Client: The target is a HicB family protein from Synergistota, or possibly one domain of it: MEKEYVYPAVLAFGYDEGRLWAANFVGLSGCWVEGEDREDVIKRAPEVLKEYLKCCIEAEWPIPGPPKADDLEAADVGEVIIVKCRI

The starting nanobody, numbered sequentially along its chain, is: QVQLQESGGGLVQAGGSLRLSCAASGNIYSLYMVGWYRQAPGKEREFVAAIFPGGVTMYADSVKGRFTISRDNAKNTVYLQMNSLKPEDTAVYYCASLSDGYWGQGTQVTVSS

The two are predicted to dock like this:
């Protein structure tokens, strides 16, 4: 039985000084995706989230709940996008 | 094209150590999210360890404290250091690029009592 996971990510440009776009799943340590093209980063984000969460499950690592939108807005230097995946 | 090559397997006595390597040729992102898996005869393949961006690592409980996954970006290689090996660690070990779904061909690890 599949479960849907929905997490916000902060999408921003200028990461790594290599002029990369990145979608950073704040609160999910190590879960981010970057690339030269904004739309490509957005397109790849669901699969990155999915593979990250699958590893959390395999490792029996607790999965943090998604952060609140207000907290991201307060700390944010970029656009917030909503990313979904099913496992 | 992404090509993954495992090496470092072999025969070792219980309590010994081995270091497995997973080298990628070509795309540097192929080692961005890497998992190690293993399959013993007659059993399903199981998760061993994974490494993610920023050096974040995850381990199966059966290997925690004994195995260490690491990445050397200069060599475009991911390592699995296996210490305190037990006979139940005997398996074929595979590395996989998690973002691409590509797998290496596997390297045999045999731990004798």
């Amino acid at each position: 039985m599949e479960k849907e996971y929905v997490y916000p990510a902060v999408l921003a440009f200028g990461y790594d000084e290599g002029r990369l776009w990145a979608a950073n799943f704040v609160g999910l340590s190590g879960c981010w995706v970057e690339g030269e093209d904004r739309e490509d980063v957005i397109k790849r984000a669901p699969e990155v989230l999915k593979e990250y969460l699958k590893c959390c499950i395999e490792a029996e690592w607790p999965i943090p709940g998604p952060p609140k939108a207000d907290d991201l807005e307060a700390a944010d230097v970029g656009e917030v996008i909503i990313v979904k995946c099913r496992i | 094209q992404v090509q993954l090559q495992e090496s470092g397997g072999g025969l070792v006595q219980a309590g010994g150590s081995l270091r497995l390597s997973c080298a990628a040729s070509g795309n540097i992102y192929s080692l961005y999210m890497v998992g190690w898996y293993r399959q013993a005869p007659g059993k399903e393949r199981e998760f061993v360890a994974a490494i993610f961006p920023g050096g974040v690592t995850m381990y199966a409980d059966s290997v925690k404290g004994r195995f260490t996954i690491s990445r050397d970006n200069a060599k475009n290689t991911v390592y699995l250091q296996m210490n305190s090996l037990k006979p139940e660690d005997t398996a074929v070990y595979y590395c996989a690029s998690l973002s691409d779904g590509y797998w290496g061909q596997g390297t045999q690890v045999t731990v004798s009592s």

Consultant: Every structure and outcome here is computed rather than measured, with each swap's effect inferred from a prediction of the interface.

Client: Is binding preserved with S to N at position 99?

Consultant: Yes, it's predicted to be essentially preserved. The binder's S99, in CDR3, has no stable contact, and N only grazes the target's helical R44 and V48. The new amide finds no hydrogen-bond partner here, so the starting design remains the current lead.

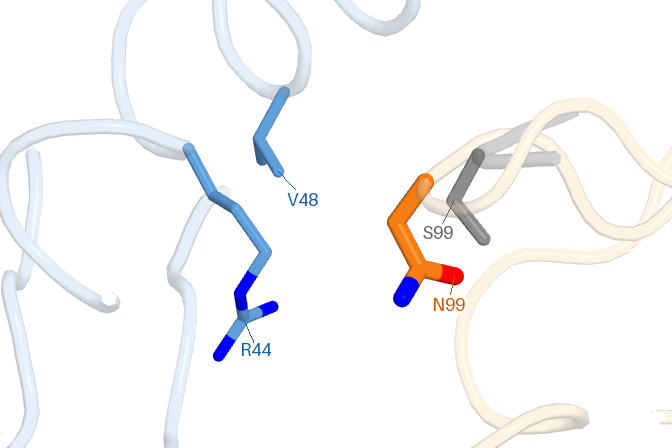
S to N at position 99 near the target's R44 and V48, with the old side chain gray, the new one orange and target residues blue. Throughout, dashed lines are the polar contacts of just the one model drawn; only those that persist from model to model count as bonds in the text.

Client: Do F to N at position 52 and Y to F at position 59 together weaken or strengthen binding?

Consultant: They sharply weaken predicted binding, and the variant has no reliable pose. Both positions are in CDR2. The binder's F52 rests against Y52 and C55 on a target helix, while its Y59 only brushes the target's A59. Replacing that hydrophobic ring with a small polar amide is the likelier cause, though the pair doesn't isolate it.

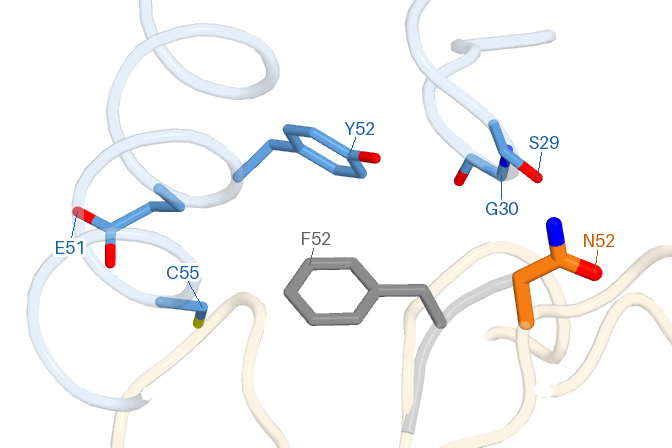
F to N at position 52, with the target's G30, Y52 and C55.

Client: Which direction does binding move with P to E at position 53?

Consultant: Steeply downward, in the prediction. The binder's P53, in CDR2, lies against W32 on a target strand, and with E no convincing complex forms. A charged carboxylate is probably a poor partner for that aromatic surface.

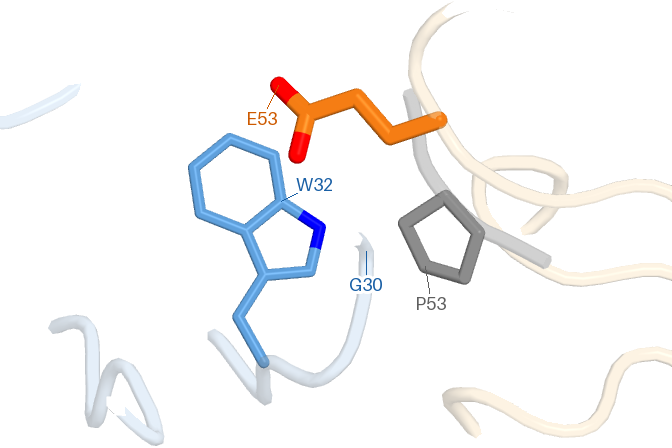
P to E at position 53, beside the target's G30 and W32.

Client: I'm curious whether F to W at position 52, with V to I at position 56, holds the target more firmly than the current lead does.

Consultant: No, far less firmly, as modelled, with no dependable pose. The binder's V56, also in CDR2, nestles against the target's loop residues S29, G30 and W61, near the helix that its F52 covers. Both swaps add bulk, so crowding is plausible, but either could be responsible.

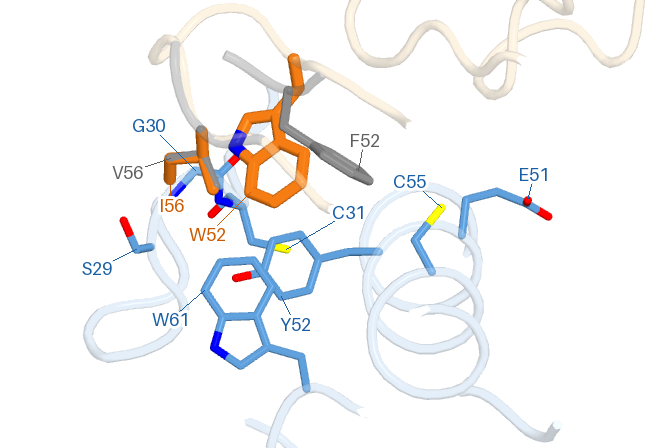
F to W at position 52 and V to I at position 56, laid onto the earlier pose near the target's S29, Y52, C55 and W61.

Client: Would you expect Y to W at position 29 and P to L at position 53 to help engage the target?

Consultant: No, I'd expect them to hinder engagement badly. The binder's Y29, in CDR1, skims the target's L20 and E34, and its P53 meets the target's W32. With no trustworthy pose for the variant, I can't separate the effect of the larger ring from that of losing proline.

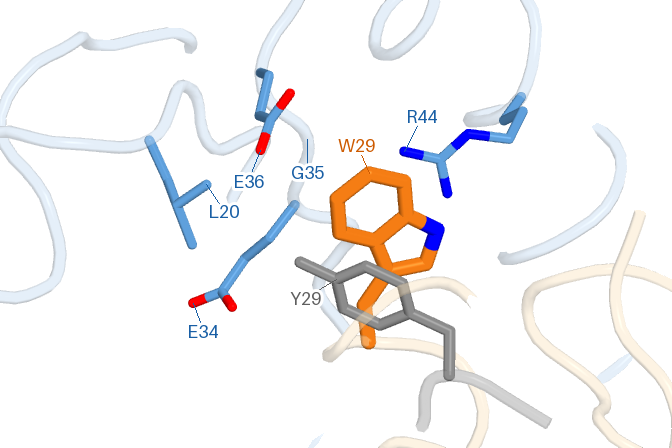
Y to W at position 29, with the target's L20, E34 and G35.

Client: Is the variant with only F to L at position 52 a poorer binder than the current lead?

Consultant: Yes, a much poorer one by prediction, and its placement is uncertain. Leucine is hydrophobic too, so that property alone seems insufficient. The target's Y52 and C55 probably need the broad, flat face of a phenyl ring.

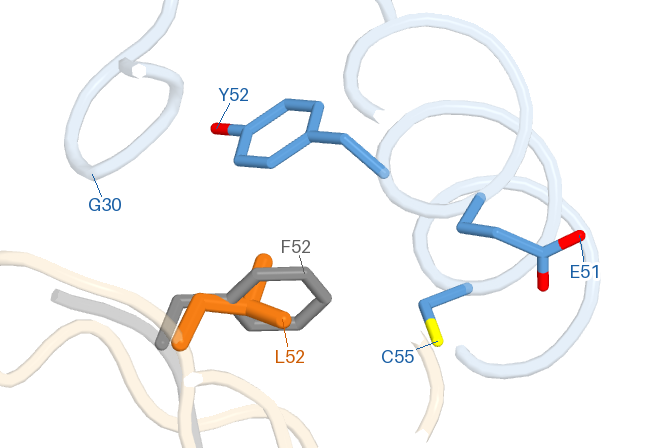
F to L at position 52, laid onto the earlier pose by the target's Y52 and C55.

Client: Is binding preserved with V to L at position 56?

Consultant: No, predicted binding is greatly reduced, and no clear pose emerges. Leucine reaches further than valine and branches one carbon later. I infer that the space by the target's S29, G30 and W61 is selective about shape.

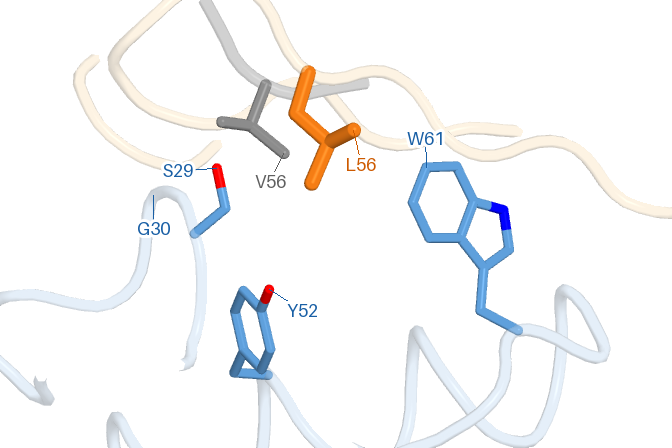
V to L at position 56, with the target's S29, G30 and W61.

Client: Does T to I at position 57 weaken or strengthen binding?

Consultant: Neither; it's steady in the prediction. This CDR2 residue makes only glancing contact with the target's W61, before and after, so the added hydrophobicity has little to work on. The current lead keeps T.

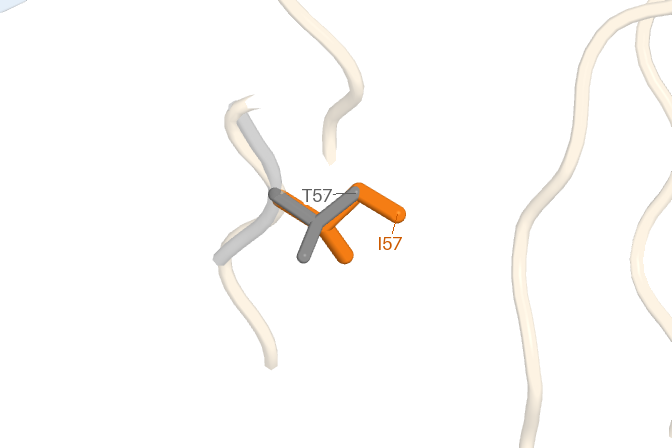
T to I at position 57, with no target residue close enough to be drawn.

Client: Which way does binding move with F to Y at position 52 and Y to H at position 59?

Consultant: Far downward, as computed, without a reliable pose. Tyrosine keeps the ring but adds a hydroxyl, which may be hard to accommodate against the target's Y52 and C55. The binder also changes its light contact with the target's A59, so the hydroxyl remains only a suspect.

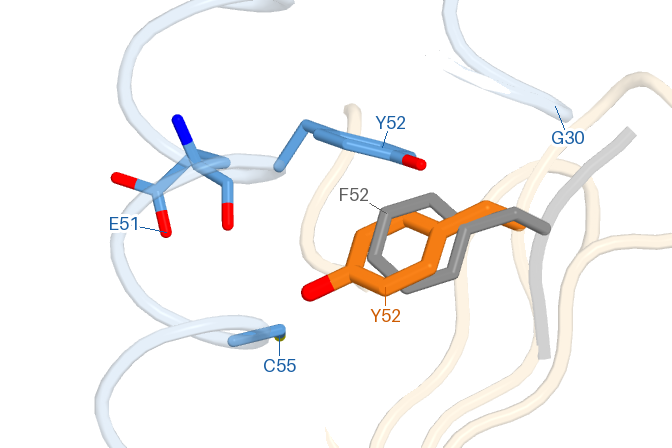
F to Y at position 52, laid onto the earlier pose near the target's E51, Y52 and C55.

Client: I wonder whether P to I at position 53 leaves the target bound more firmly.

Consultant: No, less firmly by prediction, though the drop is smaller than with E. Again the pose is uncertain. Isoleucine is nonpolar, but its branching next to the backbone may fit poorly beside the target's W32.

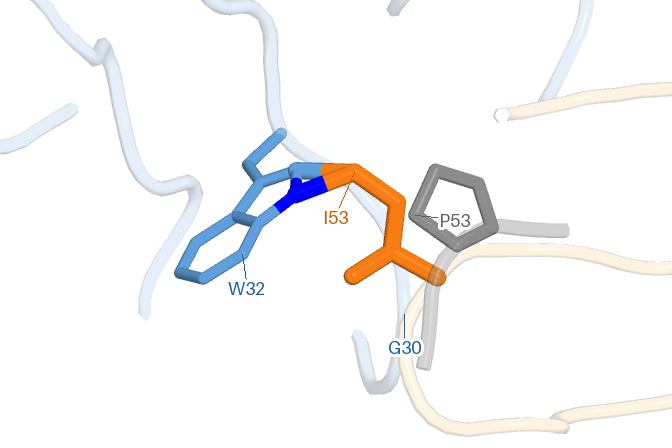
P to I at position 53, beside the target's G30 and W32.

Client: Should Y to E at position 32 and F to I at position 52 help engagement?

Consultant: No, they're predicted to hinder it severely, leaving no credible pose. The binder's Y32, in CDR1, hydrogen-bonds to the target's W32 and leans on its E34. Glutamate would put one negative charge near another, while isoleucine removes the ring from the target's helix. Either could account for the loss.

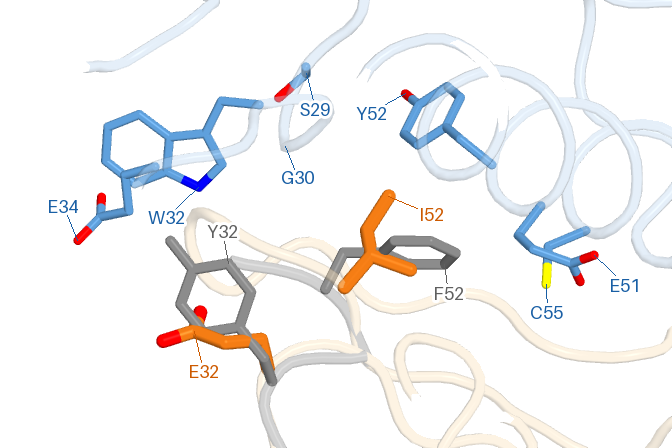
Y to E at position 32 and F to I at position 52, laid onto the earlier pose with the target's W32, E34, Y52 and C55.

Client: Does P to I at position 53, with V to A at position 56, make a poorer binder?

Consultant: Yes, a far poorer predicted binder, with no settled pose. The isoleucine is already unfavorable alone. The larger drop here suggests that alanine adds to the damage, perhaps by leaving a gap against the target's S29, G30 and W61.

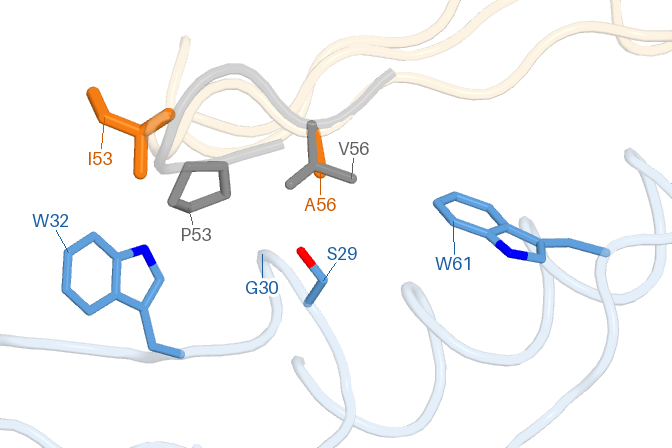
P to I at position 53 and V to A at position 56, laid onto the earlier pose with the target's S29, G30, W32 and W61.

Client: Is binding preserved with F to L at position 52 plus L to N at position 98?

Consultant: No, it's heavily reduced in the prediction, and the pose is unreliable. The binder's L98, in CDR3, lightly touches the target's E51 and C55. Since leucine at 52 does similar harm alone, this says little about position 98.

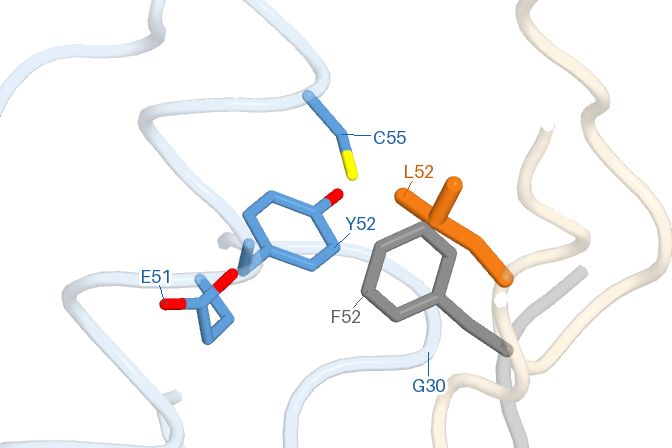
F to L at position 52, with the target's E51, Y52 and C55.

Client: Does P to Y at position 53 weaken or strengthen binding?

Consultant: It strengthens predicted binding, and this variant becomes the current lead. The binder's Y53 keeps the contact with the target's W32, adds packing on G30, and forms a backbone-to-backbone hydrogen bond with that glycine. The binder's Y29 also settles against the target's G35.

Unlike proline, tyrosine has a backbone NH to donate. But so do E, L and I, so I infer that the flat aromatic side chain matters too.

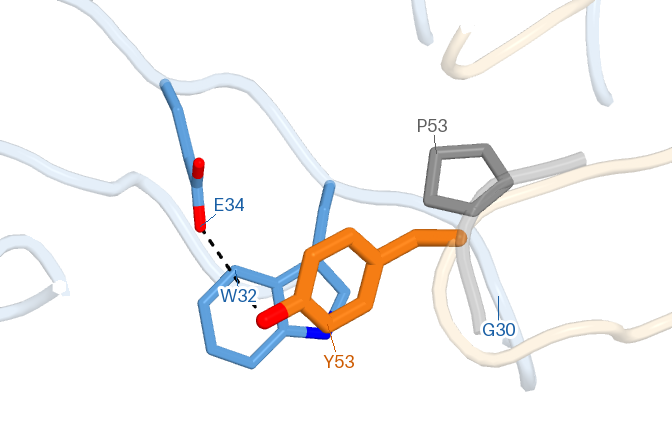
P to Y at position 53, with the target's G30, W32 and E34.

Client: Where does binding go with Y to Q at position 29 and L to Y at position 98?

Consultant: Sharply downward, as modelled, with no dependable pose. In the current lead, the binder's Y29 covers the target's L20, E34 and G35, and its L98 rests on the target's E51. Glutamine gives up a broad ring, while tyrosine may crowd the helix; the pair can't tell us which matters.

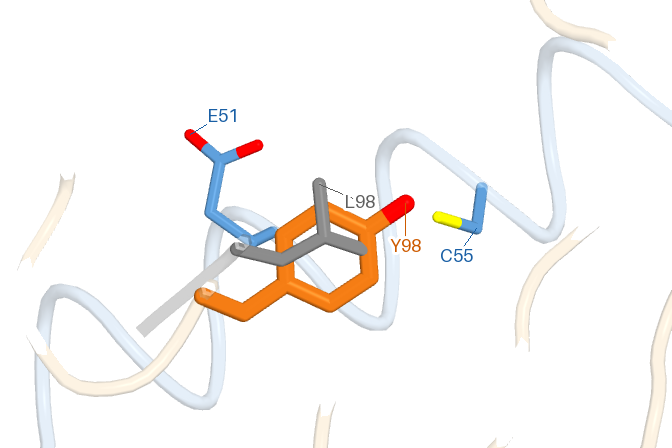
L to Y at position 98, near the target's E51 and C55.

Client: I'm curious whether Y to T at position 32 and Y to S at position 59 give a firmer hold.

Consultant: Yes, a firmer predicted hold, and both swaps carry forward. In the current lead, the binder's Y32 hydrogen-bonds to and lies against the target's E34. Threonine keeps a hydrogen bond to E34 and packs against the target's W32 instead. Serine at 59 just brushes the target's A59, as tyrosine does. The contact changes are at 32, but neither swap is isolated.

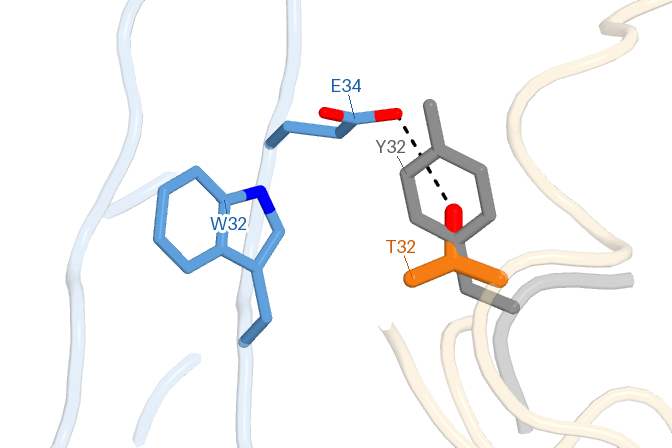
Y to T at position 32, with the target's W32 and E34.

Client: Would you expect T to H at position 32 and S to N at position 99 to help?

Consultant: Yes, they should help, by the prediction, making this variant the current lead. The binder's H32 keeps the hydrogen bond to the target's E34 and packs there rather than on W32. The binder's M33 picks up the target's W32 while leaving its Y52.

At binder position 99, serine only grazes the target's R44 and V48. Asparagine lies against the target's E34, hydrogen-bonds to that residue's backbone, and makes two hydrogen bonds with R44, one involving backbone. The same swap is neutral in the starting design, so its value seems to depend on the surrounding residues.

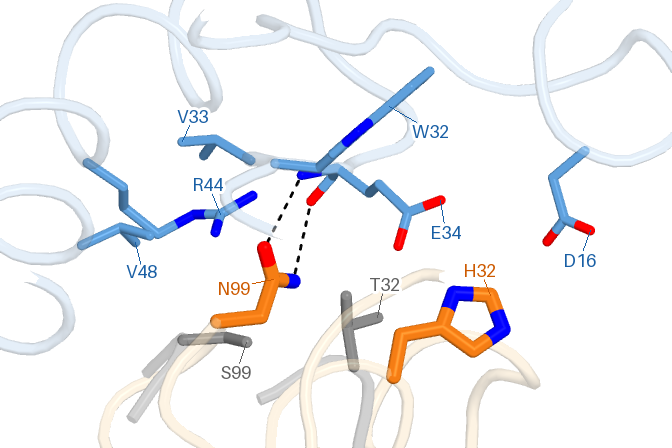
T to H at position 32 and S to N at position 99, with the target's W32, E34, R44 and V48.

Client: Is the variant with N to I at position 99 a poorer binder than the current lead?

Consultant: Yes, far poorer in the prediction. Isoleucine packs on the target's V48, but its side chain cannot hydrogen-bond, and the links to E34 and R44 disappear. The binder's H32 also loses its bond to the target's E34, and its Y29 comes away from L20 and E34. The binder's M33 gains the target's E51 and Y52, and its F47 gains A59, but that extra helix packing apparently can't replace the polar network.

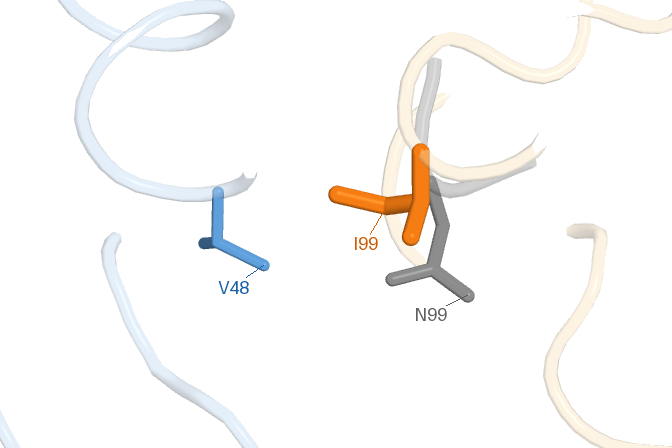
N to I at position 99, with the old binder laid onto the new pose beside the target's V48.

Client: Is binding preserved with L to I at position 31?

Consultant: Preserved and improved, according to the prediction, so the swap is kept. Neither residue at this CDR1 position makes a stable contact with the target, so the contacts don't explain the gain.

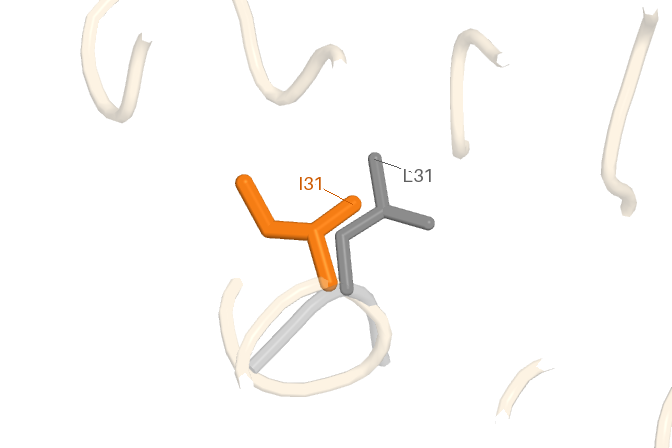
L to I at position 31, with no target residue close enough to be drawn.

Client: Which design is best overall?

Consultant: That last variant, carrying I31, H32, Y53, S59 and N99. It's predicted to bind far better than the start, with a confidently modelled interface. Its sequence is: QVQLQESGGGLVQAGGSLRLSCAASGNIYSIHMVGWYRQAPGKEREFVAAIFYGGVTMSADSVKGRFTISRDNAKNTVYLQMNSLKPEDTAVYYCASLNDGYWGQGTQVTVSS

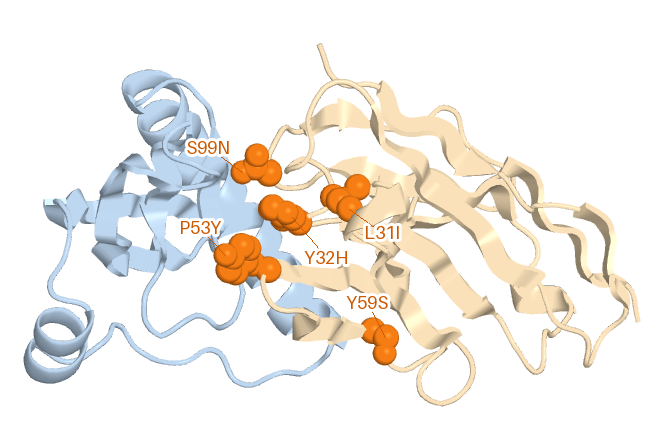
The whole final complex, with the target pale blue, the binder pale orange and the side chains that differ from the start as orange spheres.

Client: What does this target want from a binder?

Consultant: The predictions favor a closely fitted CDR2: F52 against the target's G30, Y52 and C55; an aromatic Y53 against its G30 and W32; and a compact V56 against its S29 and W61. They also favor polar partners for the target's E34 and R44, supplied by the binder's H32 and N99, with its Y29 covering the target's L20, E34 and G35.

The binder's M33, F47 and M58 add packing, largely along the target's helical surface, and its K64 hydrogen-bonds to the backbone of the target's A59. None of these is varied, nor is the binder's D61, which sits near the like-charged E60 of the target. Binder positions 57 and 59 make little contact and can tolerate some change.

On the binder, the predictions argue against replacing F52 or resizing V56, although much of that evidence comes from paired swaps. They also disfavor acidic or branched aliphatic side chains at 53, and trading the hydrogen bonds of N99 for hydrophobic bulk.